Designing a minibinder against a SnoaL-like domain-containing protein

This site posed a problem of mixed chemistry: a binder had to cover nonpolar side chains on a helix and a strand while accommodating the exposed backbone and charges of neighboring loops. The target was a SnoaL-like domain-containing protein from the Terrabacteria group, possibly a single domain of it, and the starting design was an 84-residue helical minibinder. Nothing was measured experimentally; all structures and binding effects were computational predictions.

Target sequence: MTALDTITRYYDGCSTGDVELMVSTLDADVVHWFLAPNPGSAAVRGGEHLARYWRKVQAMIDARWVVDHCLAGDGEAVIEWTMYWTADGARVATRGAEWFTFSTDGLISEIRSYYQQRPETTELDGFPYAGRGYSVSG

Starting binder sequence: GKEQAMKSVREIVALVAPKIPEKDKADLNRIMDIFVNAISEERKLTDAEEAELAALKKKYAGNIYIKFALFNARFVYRMFMDPN

The two are predicted to dock like this:
């Protein structure tokens, strides 16, 4: 099971609100860090707690995460994602990056989330998303 | 918890406040107060509060900063009020 396979299963769980699937990818003591400002909470600790946190988020905003790019090695990975979610009946895309570390058992043990929650675009200015193989809808 | 949720709402408003005209800051602060008070008192929004927020949402339908503040303050409130 590659790091990318584990991360993909994690985001599939997040996108469907599947607590059992998410927990299966998470170390029991996982910590998820947020970049301020963040409308959620401070760090979320524990695999069960984090899975329930994302189930709530998914249910509230119909969120779906797509992994657009991944670089992995030696117990770590960094990914770029796009989150598609619903605000006032309109589908919105938010782009970000997350750094993952893994336990010796290959479970996600830490997530550091790098995007700012802000009303302006989260996209890189002038970056050709479609031409570089990034998702542009979801 | 409660103190963290209240802080998050205040931080959302603080992010938005410099981006809007002075004349609209009272409405932004009212949005903040509605959610902070509900969180502080650990209660649901009243029908009057919901009606007031709906009117503000309509009034500011064209203002991305106030829309952002309203949506995210409500998100924090809902996350706090959900026991699971």
């Amino acid at each position: 099971m590659t790091a990318l396979d584990t991360i993909t299963r994690y985001y599939d769980g997040c996108s469907t609100g599947d607590v059992e699937l998410m927990v299966s990818t998470l170390d029991a003591d996982v910590v998820h860090w947020f970049l301020a400002p963040n409308p959620g909470s401070a760090a979320v600790r524990g695999g069960e707690h984090l899975a329930r946190y994302w189930r709530k988020v998914q249910a509230m905003i119909d969120a779906r995460w797509v992994v657009d790019h991944c670089l992995a090695g030696d117990g770590e990975a960094v990914i770029e994602w796009t989150m598609y979610w619903t605000a006032d009946g309109a589908r919105v895309a938010t782009r970000g990056a997350e750094w993952f570390t893994f336990s010796t058992d290959g479970l996600i043990s830490e997530i550091r989330s790098y995007y700012q929650q802000r009303p302006e675009t989260t996209e890189l200015d002038g970056f050709p998303y479609a031409g570089r193989g990034y998702s542009v809808s979801g | 918890g409660k103190e963290q949720a209240m802080k998050s709402v205040r931080e959302i408003v603080a992010l938005v406040a410099p981006k809007i005209p002075e004349k609209d800051k009272a409405d932004l602060n009212r949005i903040m107060d509605i959610f902070v008070n509900a969180i502080s008192e650990e209660r649901k929004l009243t029908d009057a509060e919901e009606a007031e927020l709906a009117a503000l949402k309509k009034k500011y339908a064209g203002n991305i900063y106030i829309k952002f503040a309203l949506f995210n303050a409500r998100f924090v409130y809902r996350m706090f009020m959900d026991p699971n």

Each step mutated the binder and was compared with the baseline, the best design up to that point.

Step 1. Lys19→Pro and Phe75→Tyr were tried together. Lys19 only grazed target Glu120, while Phe75, on binder helix 4, sat against target Pro39, Val57, Met60 and Ile61. The pair was a predicted setback and was dropped. Tyr75 lost Val57, and Pro19 made no lasting contact. A hydroxyl may have suited this nonpolar patch poorly, and proline may have strained helix 1.

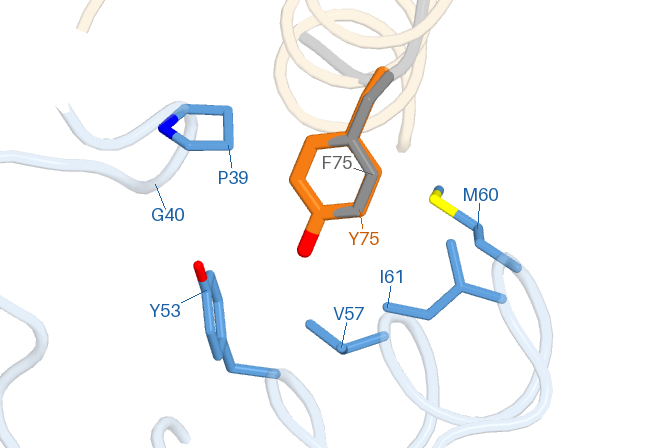
Phe75→Tyr near target Pro39, Val57, Met60 and Ile61, with the old side chain gray, the new one orange and target residues blue. Here and below, any dashes link polar atoms that lie close in one sampled model; the text follows the consensus of the predictions, so the two can differ.

Step 2. Phe68→Arg, Asn72→Lys and Met79→Tyr all altered helix 4. Phe68 had covered target Gln117, Arg118 and Pro119; Asn72 had touched Pro39 and hydrogen-bonded to Gln117; Met79 had met Tyr53, Lys56 and Met60. The variant behaved as a compromised binder in the model and was discarded. Arg68 lay against target Trp85 and Pro119, Lys72 bonded to the Pro39 backbone, and Tyr79 lost Met60. Binder Phe75 and Val76 also left Pro39, suggesting disturbed nonpolar packing.

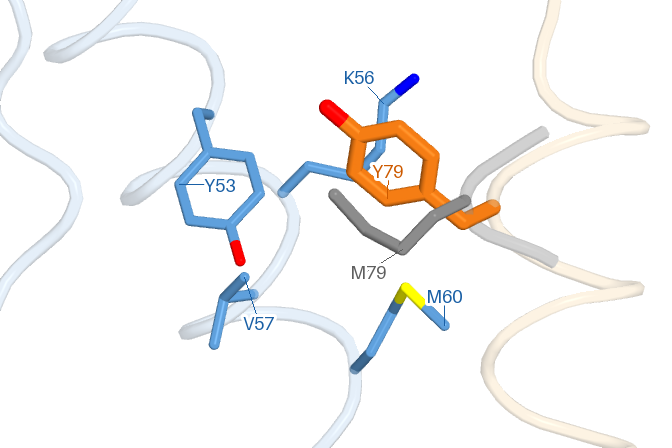
Met79→Tyr beside target Tyr53, Lys56, Val57 and Met60.

Step 3. Gln4→Tyr, Phe68→Gln and Phe75→Ser replaced a contact with target Ala42 and the rings facing target Gln117–Pro119 and the Met60 patch. Applied to the baseline, they strongly disfavored predicted binding and were rejected. The binder could not be placed reliably, so no new contacts could be read. Removing both rings plausibly sacrificed too much nonpolar surface.

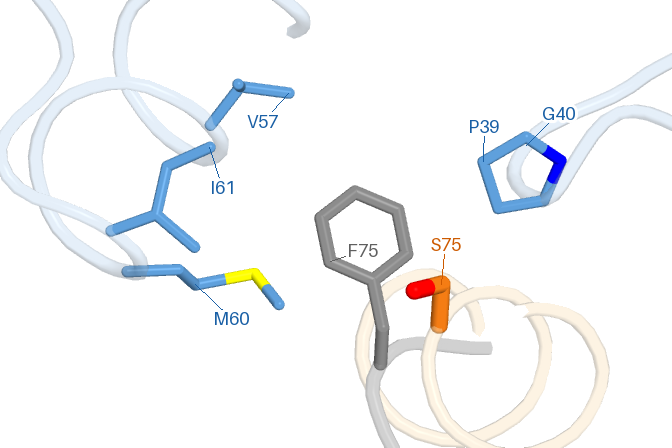
Phe75→Ser with target Pro39, Val57, Met60 and Ile61.

Step 4. Leu15→Lys and Phe68→Glu put charges where Leu15 had brushed target Pro37 and Gln117 and Phe68 had covered Gln117–Pro119. As a result, computed affinity decreased, and the baseline stood. Lys15 reached Pro37 and Glu68 formed a salt bridge with Arg118, but binder Tyr65 and Asn72 lost their hydrogen bonds and Phe71 left target Ile61. The ion pair apparently did not repay those losses.

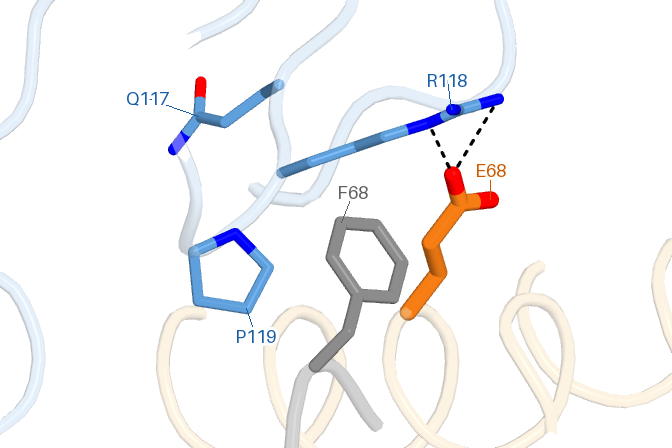
Phe68→Glu beside target Gln117, Arg118 and Pro119.

Step 5. Ile12→Thr, Phe71→Leu and Phe75→Tyr changed the residues facing, respectively, target Pro39; Ile61, Trp85 and Ala87; and the Met60 patch. The variant was expected to lose much affinity and was set aside. Thr12 had no stable partner, Leu71 lost Ile61, and Tyr75 again missed Val57. Thinner nonpolar coverage was the likely cause.

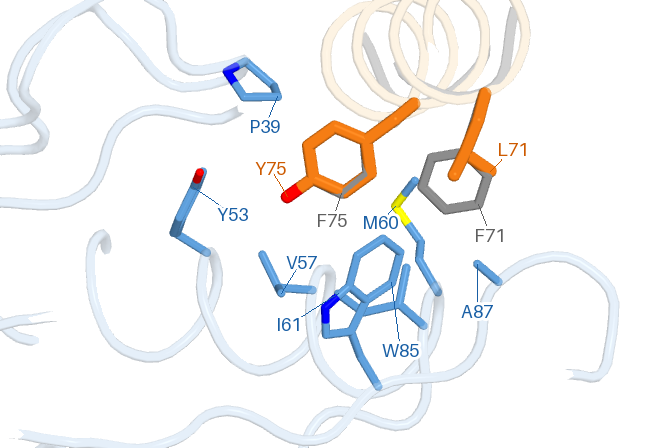
Phe75→Tyr and Phe71→Leu among target Pro39, Val57, Met60, Ile61, Trp85 and Ala87.

Step 6. Ser8→Asp, Ile12→Tyr and Phe68→Ala came next. Ser8 had skimmed target Asn38 and Gly40, Ile12 had rested on Pro39, and Phe68 on Gln117–Pro119. The change seemed to help predicted binding, and all three mutations entered the baseline. Asp8 met target Gly40 and hydrogen-bonded to Ser41. Tyr12 touched Pro37 and bonded to the Gln117 backbone, while Ala68 kept only Pro119, and binder Asn72 gave up its Gln117 bond. Shrinking position 68 may have made room for the tyrosine, although no mutation was tested alone.

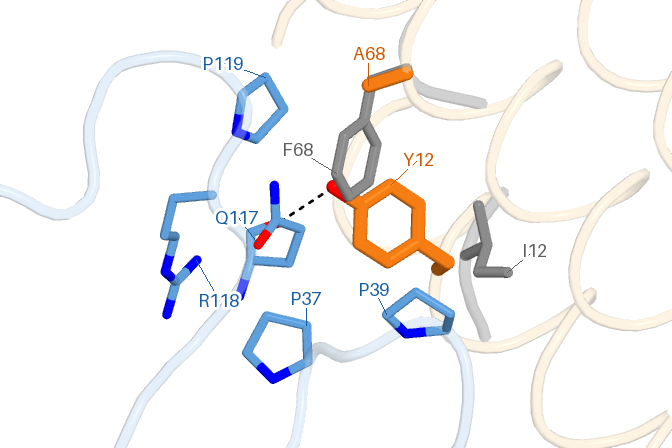
Ile12→Tyr and Phe68→Ala near target Pro37, Pro39, Gln117, Arg118 and Pro119.

Step 7. Ala68→Leu enlarged the residue on target Pro119, and Phe75→Asn replaced the ring on the Met60 patch. This was a large predicted setback and went no further. No dependable binding arrangement emerged. As in step 3, a small polar residue at 75 probably left the patch poorly covered, though Leu68 may have contributed.

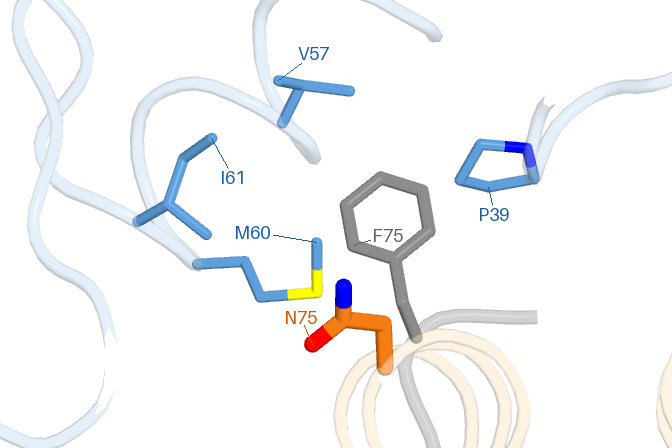
Phe75→Asn with target Pro39, Val57, Met60 and Ile61.

Step 8. Asp8→Ser, Ala68→Met and Phe80→Asp were combined. Asp8 had engaged target Gly40 and Ser41, Ala68 had touched Pro119, and Phe80 had no regular partner. The modelled variant behaved as a weaker binder and was not kept. Ser8 bonded to the target Asn38 backbone instead, Met68 added Trp85, and Asp80 stayed unengaged. Losing the Ser41 bond may have outweighed the added packing.

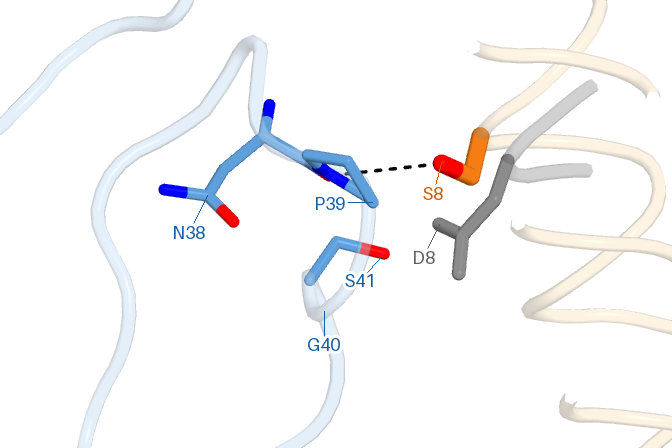
Asp8→Ser beside target Asn38, Pro39, Gly40 and Ser41.

Step 9. Asp8→Ser again replaced the partner of target Gly40 and Ser41, now with Lys23→Glu and Met81→Glu at positions lacking persistent contacts. Applied to the baseline, the set disfavored computed binding and was dropped. Ser8 again turned to Asn38, while binder Gln4 left target Ala42 and Asp82 lost its packing against Lys56. Neither glutamate engaged the target, which pointed toward Asp8 without excluding an effect of added charge.

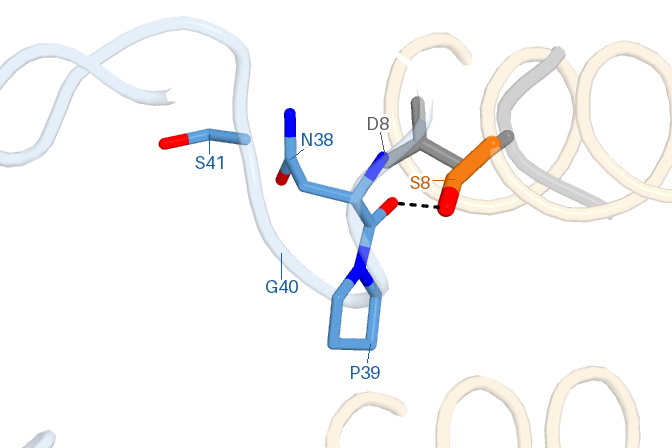
Asp8→Ser with the target loop from Asn38 to Ser41.

Step 10. Asp8→Asn, Arg78→Trp and Asn84→Tyr altered residues that had met target Gly40 and Ser41, Met60, and, through a backbone hydrogen bond, Arg52. Predicted affinity decreased, leaving the baseline unchanged. Trp78 kept Met60 and added a backbone bond to Lys56, and Tyr84 spread over target His49, Arg52, Tyr53 and Lys56. However, Asn8 switched to the Asn38 backbone and binder Met79 left Met60, so the new contacts may have cost more useful ones.

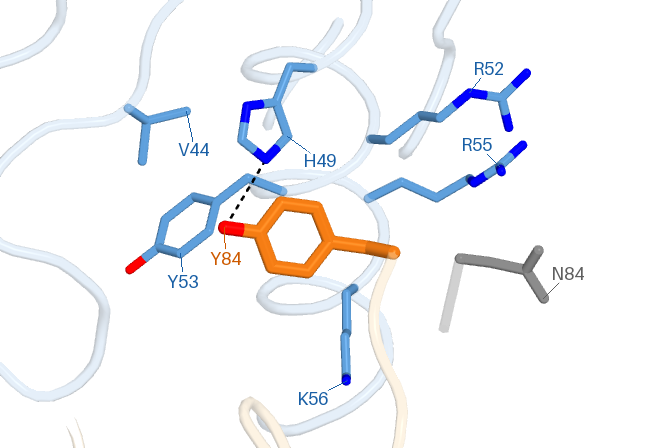
Asn84→Tyr beside target His49, Arg52, Tyr53 and Lys56.

Step 11. Gln4→His and Arg78→Met were paired. Gln4 had hydrogen-bonded to target Ser41 and touched Ala42, and Arg78 had leaned on Met60. The variant was expected to gain affinity and became the baseline. His4 preserved those contacts, settled against Ser41 and added a bond to the Ala42 backbone, while Met78 stayed on Met60. Either a firmer hold on the loop or an uncharged neighbor for Met60 could have explained the gain.

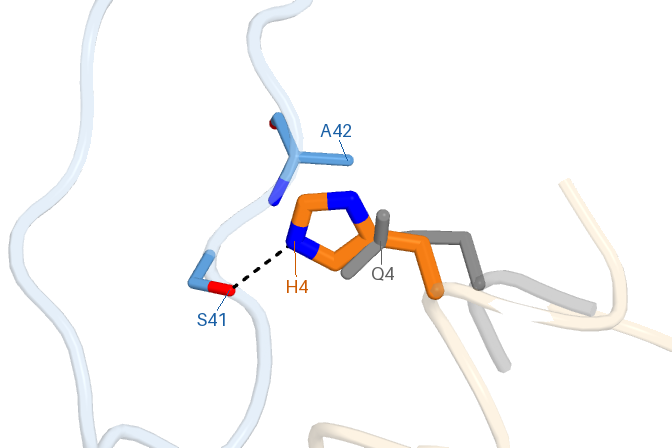
Gln4→His beside target Ser41 and Ala42.

Step 12. Glu11→Trp and Asp82→Gln changed a marginal contact with target Ala36 and Pro37 and a residue that lay against Lys56 with a backbone hydrogen bond. The change seemed to hurt predicted binding badly and was rejected. Trp11 met Ala36, and Gln82 touched Lys56 and Met60 without that bond. The binder shifted, probably at the cost of its hold on the loop: His4 lost its Ser41 bond and Ala42 packing, and Asp8 left Gly40.

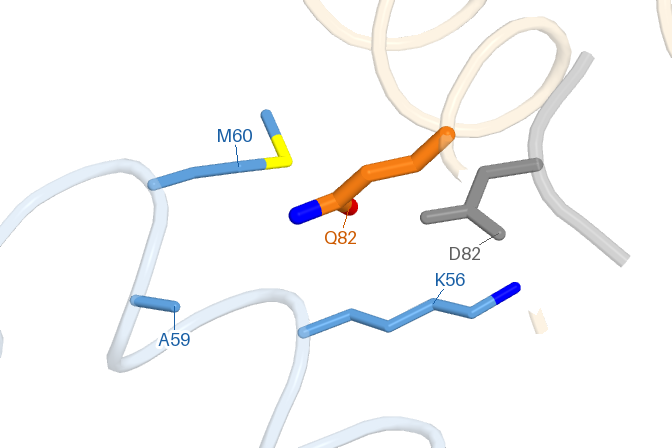
Asp82→Gln near target Lys56, Ala59 and Met60.

Step 13. Asp8→Ala, Ile64→Pro and Asp82→Phe followed. In this baseline Asp8 touched target Pro39 and Gly40 and bonded to both the side chain and backbone of Ser41; Ile64 met Pro119, and Asp82 met Lys56. The trio was a severe predicted setback and was discarded. Ala8 and Pro64 made only glancing contacts, Phe82 kept just the backbone bond, and binder His4 and Tyr12 lost their hydrogen bonds. Without the carboxylate, helix 1 may have loosened.

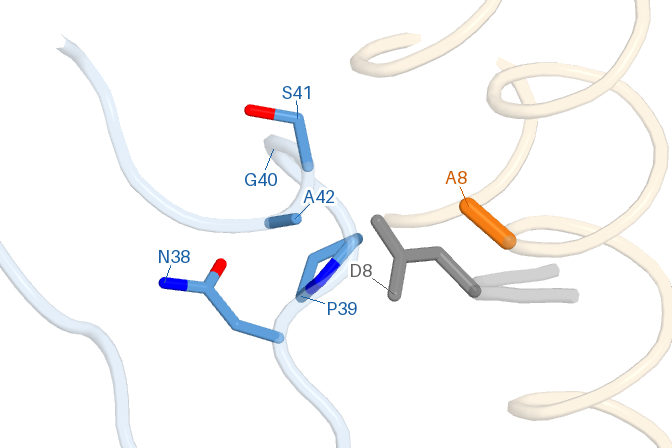
Asp8→Ala with target Asn38, Pro39, Gly40, Ser41 and Ala42.

Step 14. Asp8→Phe, Phe75→Ser and Met79→Ile replaced the partners of target Ser41, of the Met60 patch, and of Tyr53, Lys56, Val57 and Met60. The variant behaved as a badly compromised binder in the prediction and was dropped. Phe8 lay along target Pro37–Pro39 without hydrogen bonding, Ser75 scarcely reached Met60, and Ile79 lost Lys56 and Val57. Both the polar and the nonpolar anchors appeared weakened.

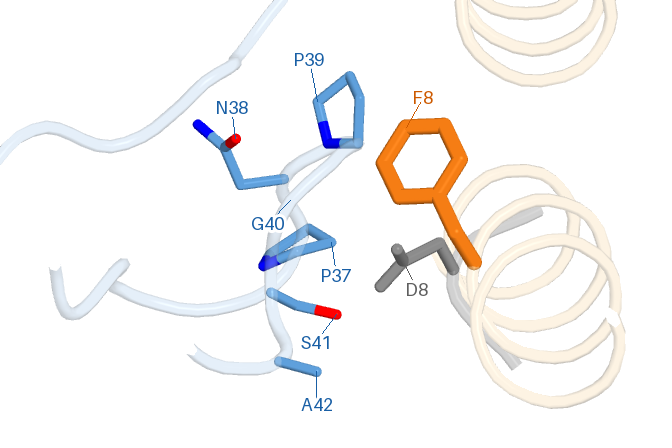
Asp8→Phe along the target loop from Pro37 to Ala42.

Step 15. Asp8→Glu, Glu11→Asn and Tyr65→His were applied where Asp8 had held target Ser41, Glu11 had brushed Ala36 and Pro37, and Tyr65 had covered Pro119 and bonded to Glu120. They strongly disfavored modelled binding and were not retained. Glu8 touched only Gly40, and Asn11 and His65 had no consistent partners. Glutamate kept the charge but not the Ser41 bonds, suggesting that length mattered, though losing Tyr65 could have been as costly.

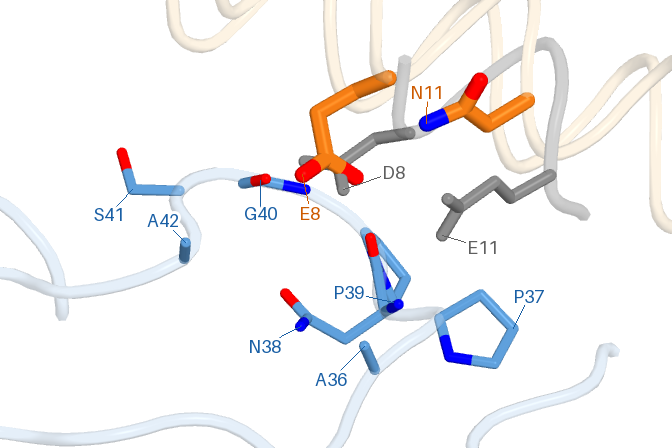
Asp8→Glu and Glu11→Asn along the target loop from Ala36 to Ala42.

Step 16. Lys57→Arg, Phe75→Met and Val76→Tyr changed a salt bridge to target Asp88, the ring on the Met60 patch, and a contact with Pro39. Computed affinity fell sharply, and the baseline stood. Arg57 lost the bridge, and Met75 missed target Val57 and Ile61. Tyr76 touched Pro39 and bonded to the Asn38 backbone, but binder His4 lost its hydrogen bonds. Methionine apparently covered less than the ring, and tyrosine may have crowded the loop.

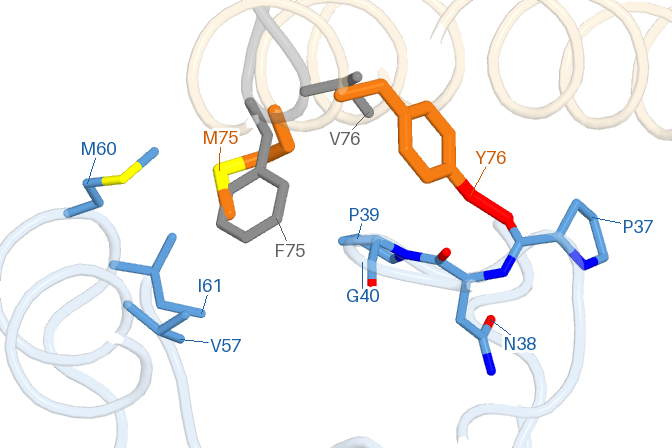
Phe75→Met and Val76→Tyr near target Asn38, Pro39, Val57, Met60 and Ile61.

The best design came from step 11 and carried Gln4→His, Ser8→Asp, Ile12→Tyr, Phe68→Ala and Arg78→Met. It was predicted to bind better than the start, with a confidently modelled interface.

Final binder sequence: GKEHAMKDVREYVALVAPKIPEKDKADLNRIMDIFVNAISEERKLTDAEEAELAALKKKYAGNIYIKAALFNARFVYMMFMDPN

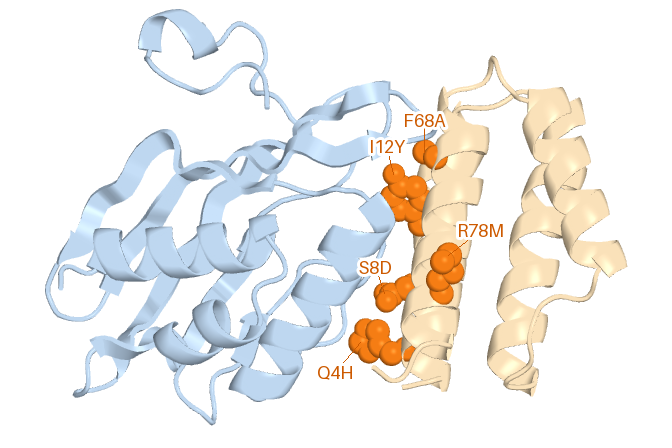
The final complex, with the target pale blue, the binder pale orange and side chains that differ from the start as orange spheres.

The predictions favored a nonpolar core on binder helix 4: Phe75 against target Pro39, Val57, Met60 and Ile61, Phe71 against Ile61, Trp85 and Ala87, Val76 on Pro39, and methionines at 78 and 79 around Met60. On helix 1, they favored hydrogen-bonding side chains: His4 and the short carboxylate of Asp8 for target Ser41 and its loop, and Tyr12, alongside a small Ala68, for the Gln117 backbone. At the edges, binder Ile64 and Tyr65 covered target Pro119 and Glu120, Lys57 paired with Asp88, and Asp82 held Lys56.

The predictions argued against polar or non-aromatic replacements for Phe75, against trading away Asp8, and against extra bulk or charge that displaced existing contacts. Because mutations always came in groups, the repeated patterns at positions 8 and 75 were the firmest guidance.